# Fitting a Two-Helix Minibinder to a Core-Binding Domain

The surface in this tutorial poses a mixed chemical problem. The target is a core-binding (CB) domain-containing protein from Actinomycetes; such domains are best known from recombinases, where they help grip DNA. Its site offers greasy Leu33, Leu34 and Trp45, the aromatic ring of Tyr38, acidic Glu30, basic Arg42, polar Asn39, and a short loop at Tyr36 and Gly37 with exposed backbone. A binder has to cover the greasy parts without leaving the polar ones unsatisfied.

Nothing here was measured at the bench: the structures and the binding outcomes are all computational predictions.

Target sequence: MVGDEYYPDHLLPVIREQEVRYRRFAELREQVLLEYGYNTARAYWGDLEDVFRWAVERDKDVLALTEKDVKQYIALLRRRKYSHNTIRRHVTTLRKLYDELISRGHRNDNPAKRVIVTSVATKPNAV

Starting binder, 64 residues: MSDRELARKSVEIALSIGEAAYEKAREENEDDEDPEEVERIAQEAADDAFRDTLKLIAEILANQ

Two binder helices do the work. Helix 1 lays Val11 and Leu15 over the greasy patch, while helix 2 reaches Tyr38 and the loop. Each step below changes the incumbent, the best design so far, and the starting binder is the first to hold that place.

## Histidine at 10, valine at 19, leucine at 50

Problem: This step puts histidine in place of Ser10, valine in place of Glu19 and leucine in place of Phe50. On the binder, Ser10 hydrogen-bonds target Glu30, Glu19 rests against Tyr38, and Phe50 covers Tyr38 and Ala41. How would you describe the impact on binding?

Solution: Strongly negative, most likely, so the starting binder stays the incumbent. The model gives no reliable placement for the new side chains. One possible reason is that greasy valine suits position 19, beside target Arg42, less well than a charged residue.

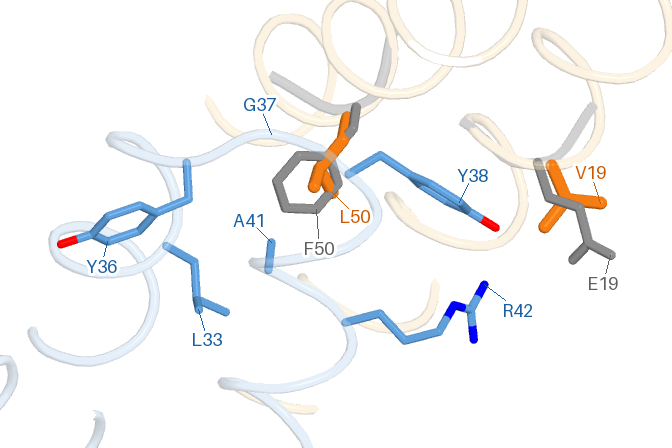
Leucine in place of Phe50 and valine in place of Glu19, laid onto the earlier design's pose, with old side chains gray, new ones orange and target residues, including Tyr38, Ala41 and Arg42, blue. These views use one predicted model apiece and draw its polar contacts as dashes; only those that persist from model to model count as bonds in the text.

## Asparagine at 4 and 8, serine at 7 and 46

Problem: Asparagine stands in place of both Arg4 and Arg8, and serine in place of Ala7 and Ala46. Arg4 forms a salt bridge with target Glu19, Arg8 lies on Tyr22, the backbone of Ala7 hydrogen-bonds Arg29, and Ala46 sits against Tyr38. Do these changes compromise recognition of the target?

Solution: Yes, recognition is predicted to be severely compromised, and the incumbent is unchanged. No dependable pose emerges. Asparagine is neutral, so the loss of the salt bridge may contribute, but four changes together leave the blame unassigned.

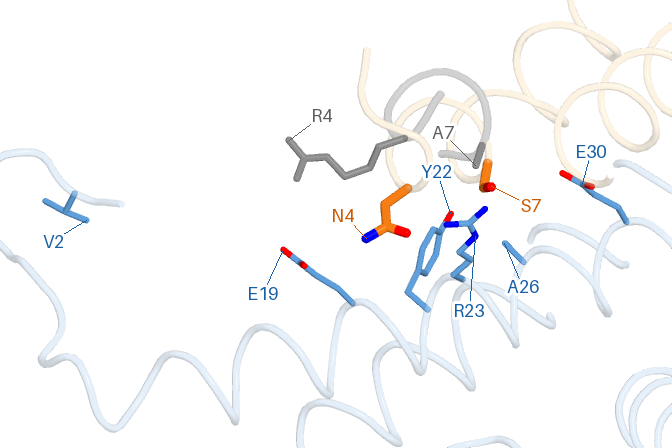
Serine in place of Ala7 and asparagine in place of Arg4, near target Glu19, Tyr22 and Glu30.

## Serine at 46, asparagine at 47

Problem: Serine again replaces Ala46, now with asparagine in place of Asp47. Ala46 nestles on Tyr38; Asp47 touches Gly37, and its side chain hydrogen-bonds the backbone of Tyr38. Is binding gained or reduced?

Solution: Reduced, according to the prediction, though less drastically than in the steps above. The starting binder remains the incumbent. The new contacts can't be read with confidence. Asparagine is close to aspartate in size but carries no charge, which perhaps weakens its hold on the Tyr38 backbone.

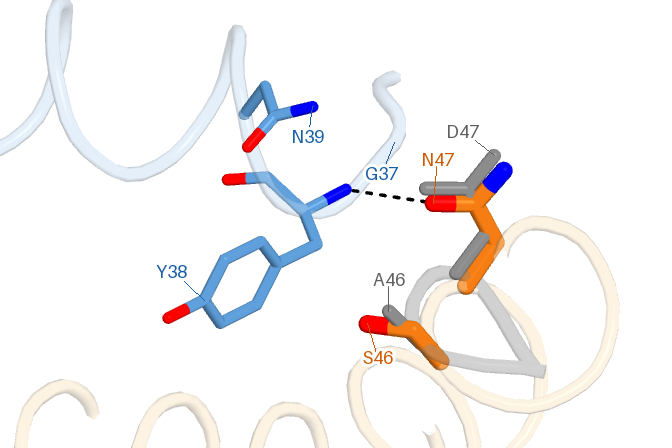
Asparagine in place of Asp47 and serine in place of Ala46, beside target Gly37, Tyr38 and Asn39.

## Glutamine at 8, leucine at 11, tryptophan at 50

Problem: Glutamine goes in place of Arg8, leucine in place of Val11 and tryptophan in place of Phe50. Arg8 lies on Tyr22, Val11 fits against Arg29, Leu33 and Trp45, and Phe50 covers Tyr38 and Ala41. Claim: this variant and the incumbent bind the target about equally. True or false?

Solution: False; the variant is predicted to bind far worse, and the incumbent holds. Its interface can't be placed with any certainty. Leucine and tryptophan are both larger than the residues they replace, so crowding is a plausible cause.

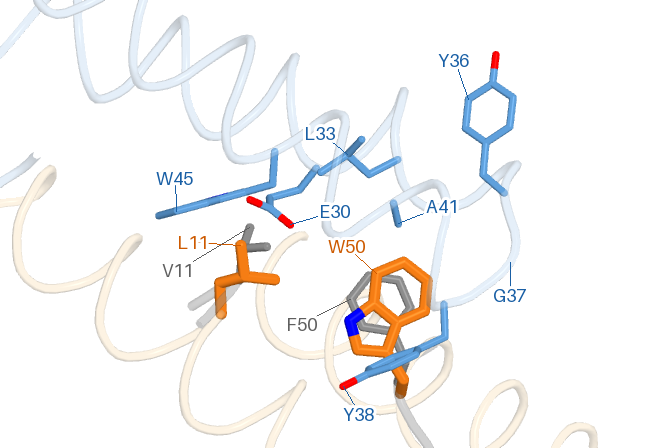
Tryptophan in place of Phe50 and leucine in place of Val11, near target Leu33, Tyr38, Ala41 and Trp45.

## Glutamate at 8, glutamine at 11, threonine at 46

Problem: Here glutamate replaces Arg8, glutamine replaces Val11 and threonine replaces Ala46. The old residues touch Tyr22 (Arg8), the Arg29, Leu33 and Trp45 patch (Val11), and Tyr38 (Ala46). True or false: this variant would outperform the incumbent in binding the target.

Solution: False, it is expected to underperform by a wide margin, and the incumbent stays. The model commits to no particular set of contacts. Glutamine brings a polar group to a spot facing Leu33 and Trp45, which probably costs something.

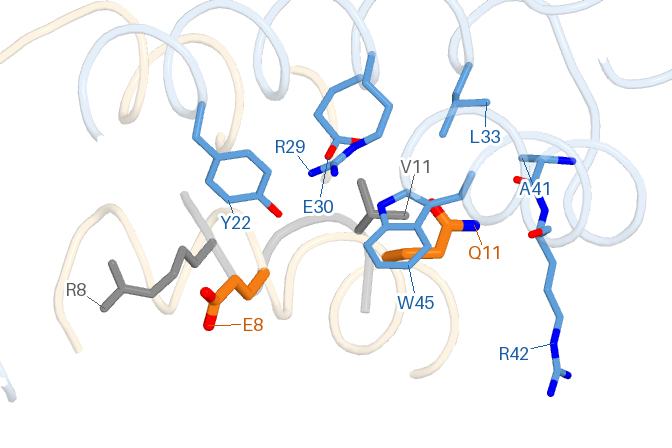
Glutamine in place of Val11 and glutamate in place of Arg8, near target Tyr22, Arg29, Leu33 and Trp45.

## Glutamine at 4, alanine at 11, histidine at 47

Problem: Glutamine takes the place of Arg4, alanine of Val11 and histidine of Asp47. That touches the salt bridge to target Glu19, the packing on Arg29, Leu33 and Trp45, and the side-chain hydrogen bond to the Tyr38 backbone. If it isn't too much trouble, could you say whether this is likely to hurt the interaction?

Solution: Yes, it likely hurts it, and by a large amount. The incumbent is retained. Where the new side chains settle is unclear. Alanine is smaller than valine, so it may cover less of the greasy patch.

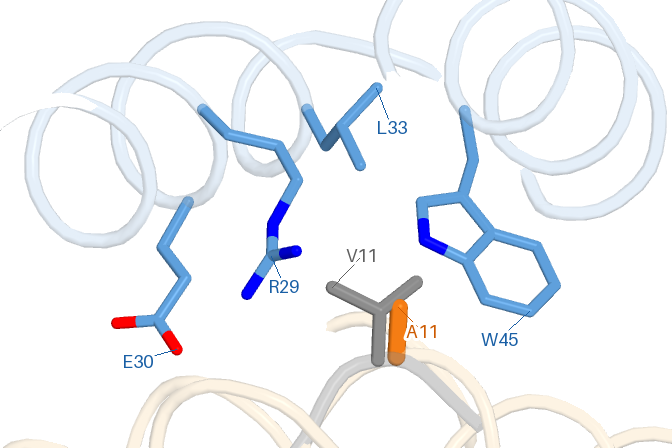
Alanine in place of Val11, laid onto the earlier design's pose, with target Arg29, Glu30, Leu33 and Trp45.

## Isoleucine at 8, leucine at 19, methionine at 50

Problem: Isoleucine in place of Arg8, leucine in place of Glu19 and methionine in place of Phe50 make the binder greasier. Arg8 touches Tyr22, Glu19 touches Tyr38, and Phe50 covers Tyr38 and Ala41. How would you describe the impact on binding?

Solution: Negative, most likely, and heavily so; the starting binder is still the incumbent. No trustworthy contacts can be listed. Methionine lacks the aromatic ring that Phe50 offers Tyr38, a possible part of the loss.

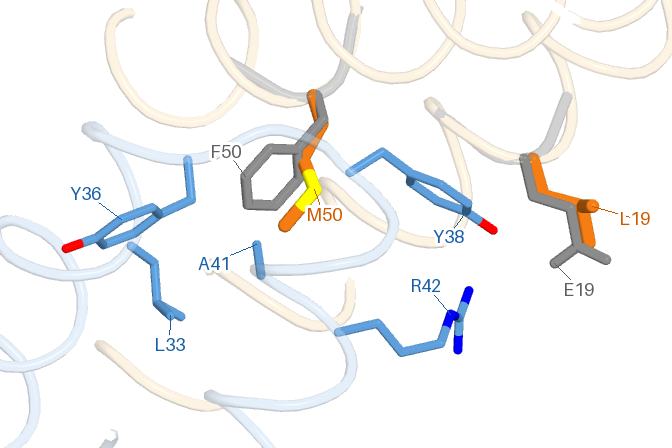
Methionine in place of Phe50 and leucine in place of Glu19, laid onto the earlier design's pose, near target Tyr36, Tyr38, Ala41 and Arg42.

## Threonine at 11, methionine at 51

Problem: Threonine stands in place of Val11, which packs against Arg29, Leu33 and Trp45. Methionine stands in place of Arg51, whose side chain hydrogen-bonds the backbone of Tyr36 in the loop. Do these changes compromise recognition of the target?

Solution: Yes, recognition is predicted to be badly compromised, and the incumbent keeps its place. The modelled interface is too uncertain to describe. Threonine nearly matches valine in size but is more polar, so greasiness at 11 may matter as well as fit; the loss of Arg51 could equally be responsible.

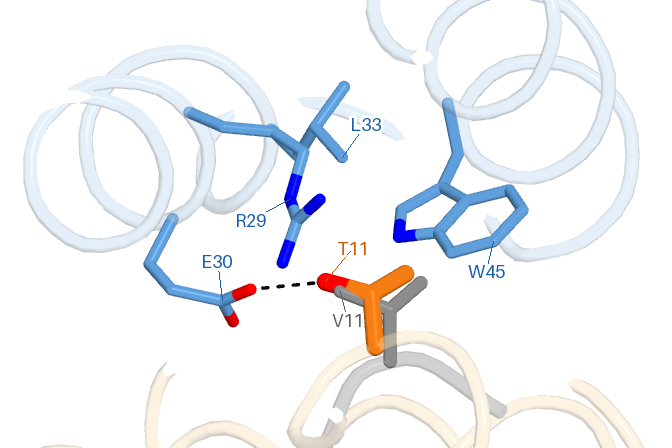
Threonine in place of Val11, near target Arg29, Glu30, Leu33 and Trp45.

## Isoleucine at 8, tryptophan at 15, phenylalanine at 47, tyrosine at 51

Problem: Isoleucine replaces Arg8, tryptophan replaces Leu15, phenylalanine replaces Asp47 and tyrosine replaces Arg51. Arg8 lies on Tyr22 and Leu15 on Tyr38, Arg42 and Trp45. Asp47 and Arg51 hydrogen-bond the backbones of Tyr38 and Tyr36. Is binding gained or reduced?

Solution: Reduced, and by a lot, in the prediction; the incumbent carries on. The pose dissolves into uncertainty. Phenylalanine cannot make the side-chain hydrogen bond that Asp47 makes, which is one likely cost among four changes.

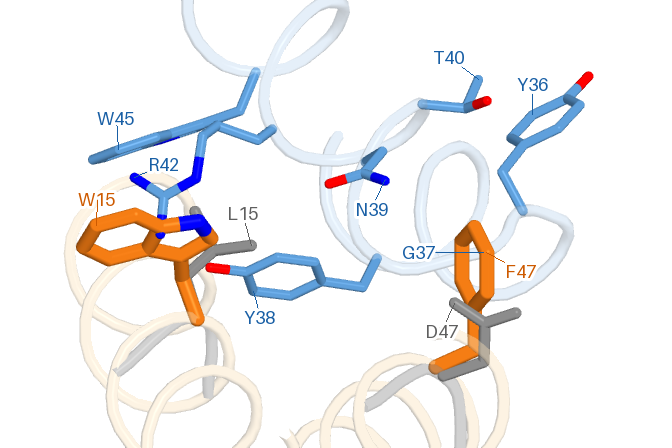
Tryptophan in place of Leu15 and phenylalanine in place of Asp47, laid onto the earlier design's pose, near target Gly37, Tyr38, Arg42 and Trp45.

## Methionine at 4 and 54

Problem: Methionine takes the place of Arg4, which pairs with target Glu19, and of Leu54, which packs against Glu30 and Leu34. Claim: this variant and the incumbent bind the target about equally. True or false?

Solution: False; the variant is predicted to bind much worse, so the incumbent stands. The new contacts remain unresolved. Methionine at 4 has no charge to offer Glu19, but it is greasy like leucine at 54, and the old contacts don't readily explain so large a drop.

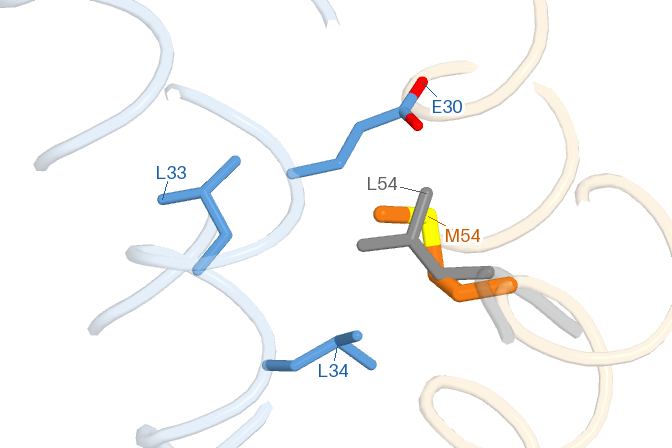
Methionine in place of Leu54, near target Glu30, Leu33 and Leu34.

## Glutamine at 15, arginine at 55

Problem: Glutamine replaces Leu15, which lies over Tyr38, Arg42 and Trp45. Arginine replaces Lys55, which only grazes Leu34. True or false: this variant would outperform the incumbent in binding the target.

Solution: False, it is expected to fall far short, and the incumbent remains. The model offers no settled pose. Position 15 had much more contact to lose, and polar glutamine is probably a poor match for the ring of Trp45.

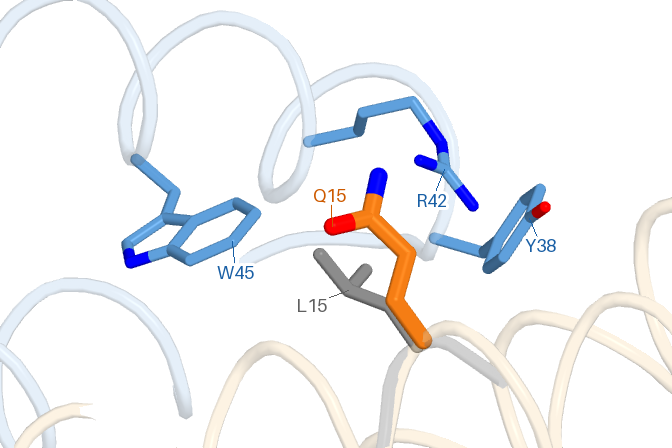
Glutamine in place of Leu15, laid onto the earlier design's pose, with target Tyr38, Arg42 and Trp45.

## Arginine at 55, leucine at 58

Problem: Arginine again replaces Lys55, this time with leucine in place of Ala58. Both old residues sit at the edge, Lys55 skimming Leu34 and Ala58 skimming Glu30. Could you say, if it isn't too much trouble, whether this is likely to hurt the interaction?

Solution: Yes, it likely hurts it, and severely. The starting binder is still the incumbent. No firm contacts can be assigned. Leucine is bulkier than alanine and greasy beside an acidic residue, which may be unfavorable, but such light contacts do not account for the size of the loss.

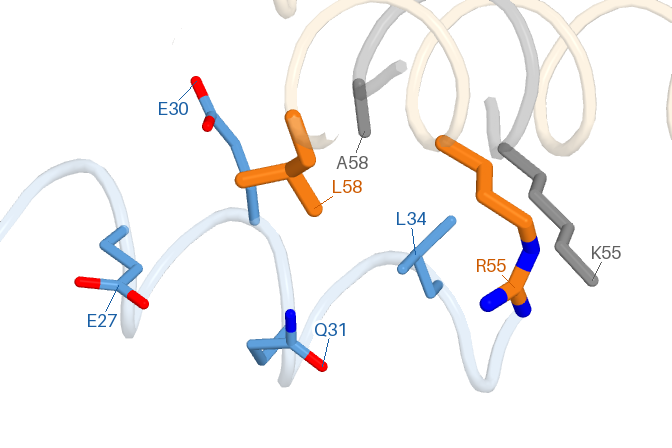
Leucine in place of Ala58 and arginine in place of Lys55, near target Glu27, Glu30 and Leu34.

## Phenylalanine at 8, histidine at 9 and 50

Problem: Phenylalanine replaces Arg8, which lies on Tyr22. Histidine replaces Lys9, which has no steady contact, and Phe50, which covers Tyr38 and Ala41. How would you describe the impact on binding?

Solution: Positive, most likely, and this variant becomes the incumbent. The pose shifts. Phe8 now packs on target Arg23, Ala26 and Glu27, and His9 skims Glu30. The side chain of His50 hydrogen-bonds the Tyr36 backbone while touching Gly37 and Tyr38. Elsewhere, the backbone of Val11 gains a hydrogen bond to Glu30 and Leu15 reaches Ala41, while Arg4 loses its salt bridge and Ala7 its backbone bond. Histidine is both aromatic and polar, which may suit a loop with a tyrosine next to exposed backbone.

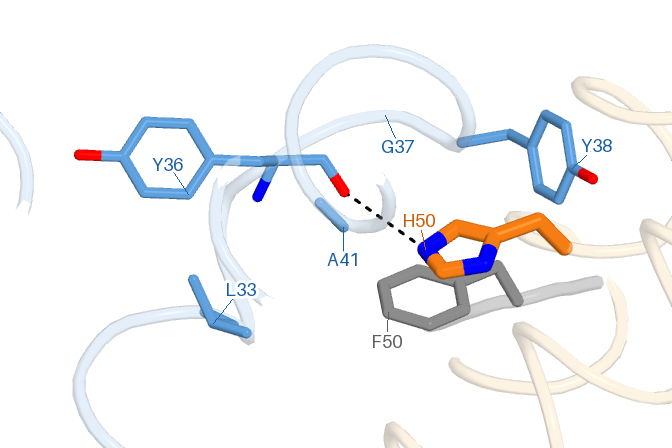
Histidine in place of Phe50, near target Tyr36, Gly37, Tyr38 and Ala41.

## Glycine at 7, arginine at 8, lysine at 19, aspartate at 23

Problem: Glycine replaces Ala7, which skims Glu30, and arginine returns in place of Phe8, which packs on Arg23, Ala26 and Glu27. Lysine replaces Glu19, which in this pose hydrogen-bonds Tyr38 and forms a salt bridge with Arg42. Aspartate replaces Glu23, which touches nothing steadily. Do these changes compromise recognition of the target?

Solution: No, recognition is predicted to improve, and the variant is the new incumbent. Yet the listed contacts thin out: Gly7 and Arg8 only graze Glu30, Lys19 grazes Tyr38, and Asp23 stays free. Positive Arg8 near acidic Glu30 may help, but the contacts do not really explain the gain.

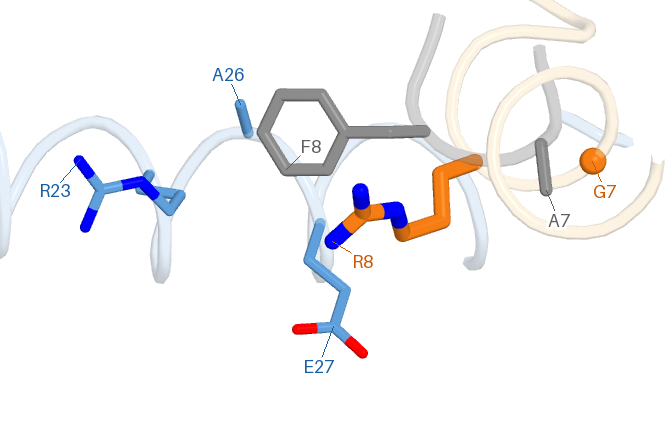
Arginine in place of Phe8 and glycine in place of Ala7, near target Arg23, Ala26 and Glu27.

## Lysine at 7, aspartate at 43

Problem: Lysine replaces Gly7, which grazes Glu30, and aspartate replaces Gln43, which lightly touches Tyr38 and Asn39. Is binding gained or reduced?

Solution: Gained, the prediction says, and this variant takes over as the incumbent. Asp43 now hydrogen-bonds Asn39, and Lys7 still only grazes Glu30. The new polar contact at 43 is a reasonable source of the gain, with opposite charges at 7 and Glu30 perhaps adding to it.

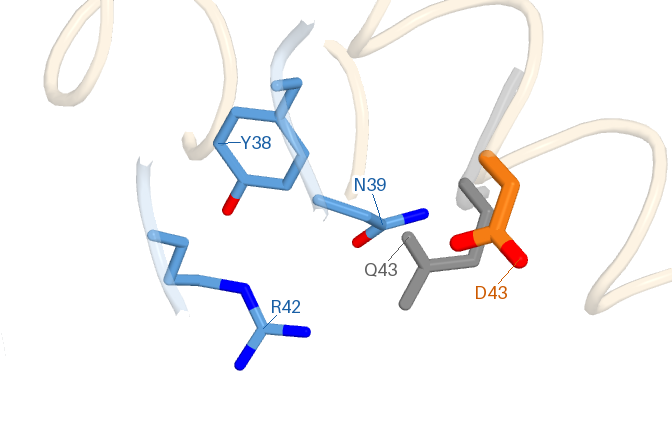
Aspartate in place of Gln43, near target Tyr38, Asn39 and Arg42.

## Glutamate at 15, tryptophan at 50

Problem: Glutamate replaces Leu15, which packs on Tyr38, Ala41, Arg42 and Trp45. Tryptophan replaces His50, which hydrogen-bonds the Tyr36 backbone and touches Gly37 and Tyr38. Claim: this variant and the incumbent bind the target about equally. True or false?

Solution: False; the variant is predicted to bind far worse, and the incumbent is kept. Its pose can't be trusted in detail. Glutamate puts a charge where leucine covers greasy surface, a likely penalty even with Arg42 nearby.

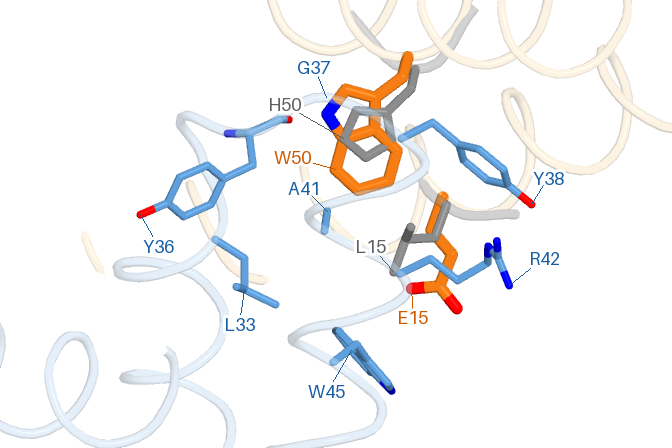
Glutamate in place of Leu15 and tryptophan in place of His50, laid onto the earlier design's pose, near target Tyr36, Tyr38, Arg42 and Trp45.

## Alanine at 11, valine at 15 and 46

Problem: Alanine replaces Val11, which packs on Glu30, Leu33, Leu34 and Trp45 and whose backbone hydrogen-bonds Glu30. Valine replaces Leu15, on Tyr38, Ala41, Arg42 and Trp45, and Ala46, on Tyr38. True or false: this variant would outperform the incumbent in binding the target.

Solution: False, it is expected to underperform badly, and the incumbent survives. The new arrangement is left undefined. Alanine and valine are smaller than the residues they replace at 11 and 15, so the greasy patch is probably less well covered.

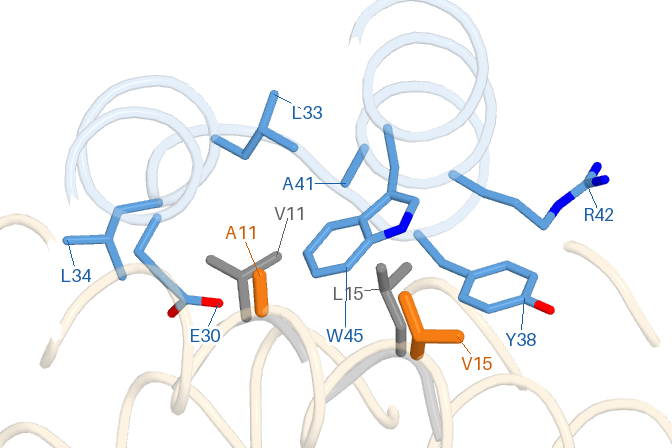
Valine in place of Leu15 and alanine in place of Val11, laid onto the earlier design's pose, near target Leu33, Leu34, Tyr38 and Trp45.

## What this target wants from a binder

The best design overall is the one made by lysine at 7 and aspartate at 43, predicted to bind far better than the starting binder.

Final binder sequence: MSDRELKRHSVEIALSIGKAAYDKAREENEDDEDPEEVERIADEAADDAHRDTLKLIAEILANQ

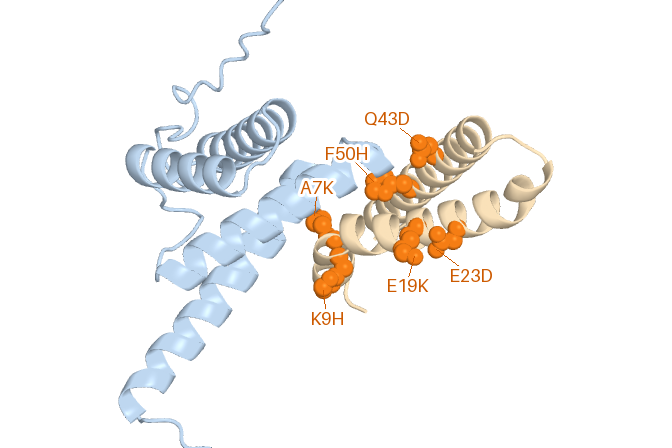
The whole final complex, with the target pale blue, the binder pale orange and the side chains that differ from the start shown as orange spheres.

The predictions favor a compact greasy core on helix 1. Val11 covers Leu33, Leu34 and Trp45, and Leu15 covers Tyr38, Ala41, Arg42 and Trp45. Smaller, larger and more polar substitutes at both positions all appear in losing variants, though always alongside other changes.

On helix 2, they favor side chains that combine fit with polarity. His50 serves the Tyr36 backbone and Tyr38, Asp47 holds the Tyr38 backbone, and Asp43 meets Asn39. At 50, leucine, methionine and tryptophan all sit in losing groups. Small Ala46 against Tyr38 is best left alone, since serine, threonine and valine there never accompany a gain, and Leu54 on Leu34 also looks worth keeping.

Near acidic Glu27 and Glu30, positive residues at 7 and 8 look suitable, although phenylalanine at 8 also appears in a winning group. At 19, lysine is accepted while valine and leucine appear only in losing groups. The salt bridge from Arg4 seems dispensable once the pose shifts.

What the predictions advise against is disturbing the Val11 and Leu15 core, or trading helix 2's polar contacts for purely greasy ones. Because every step combines changes, these are leanings for each position, not isolated proofs.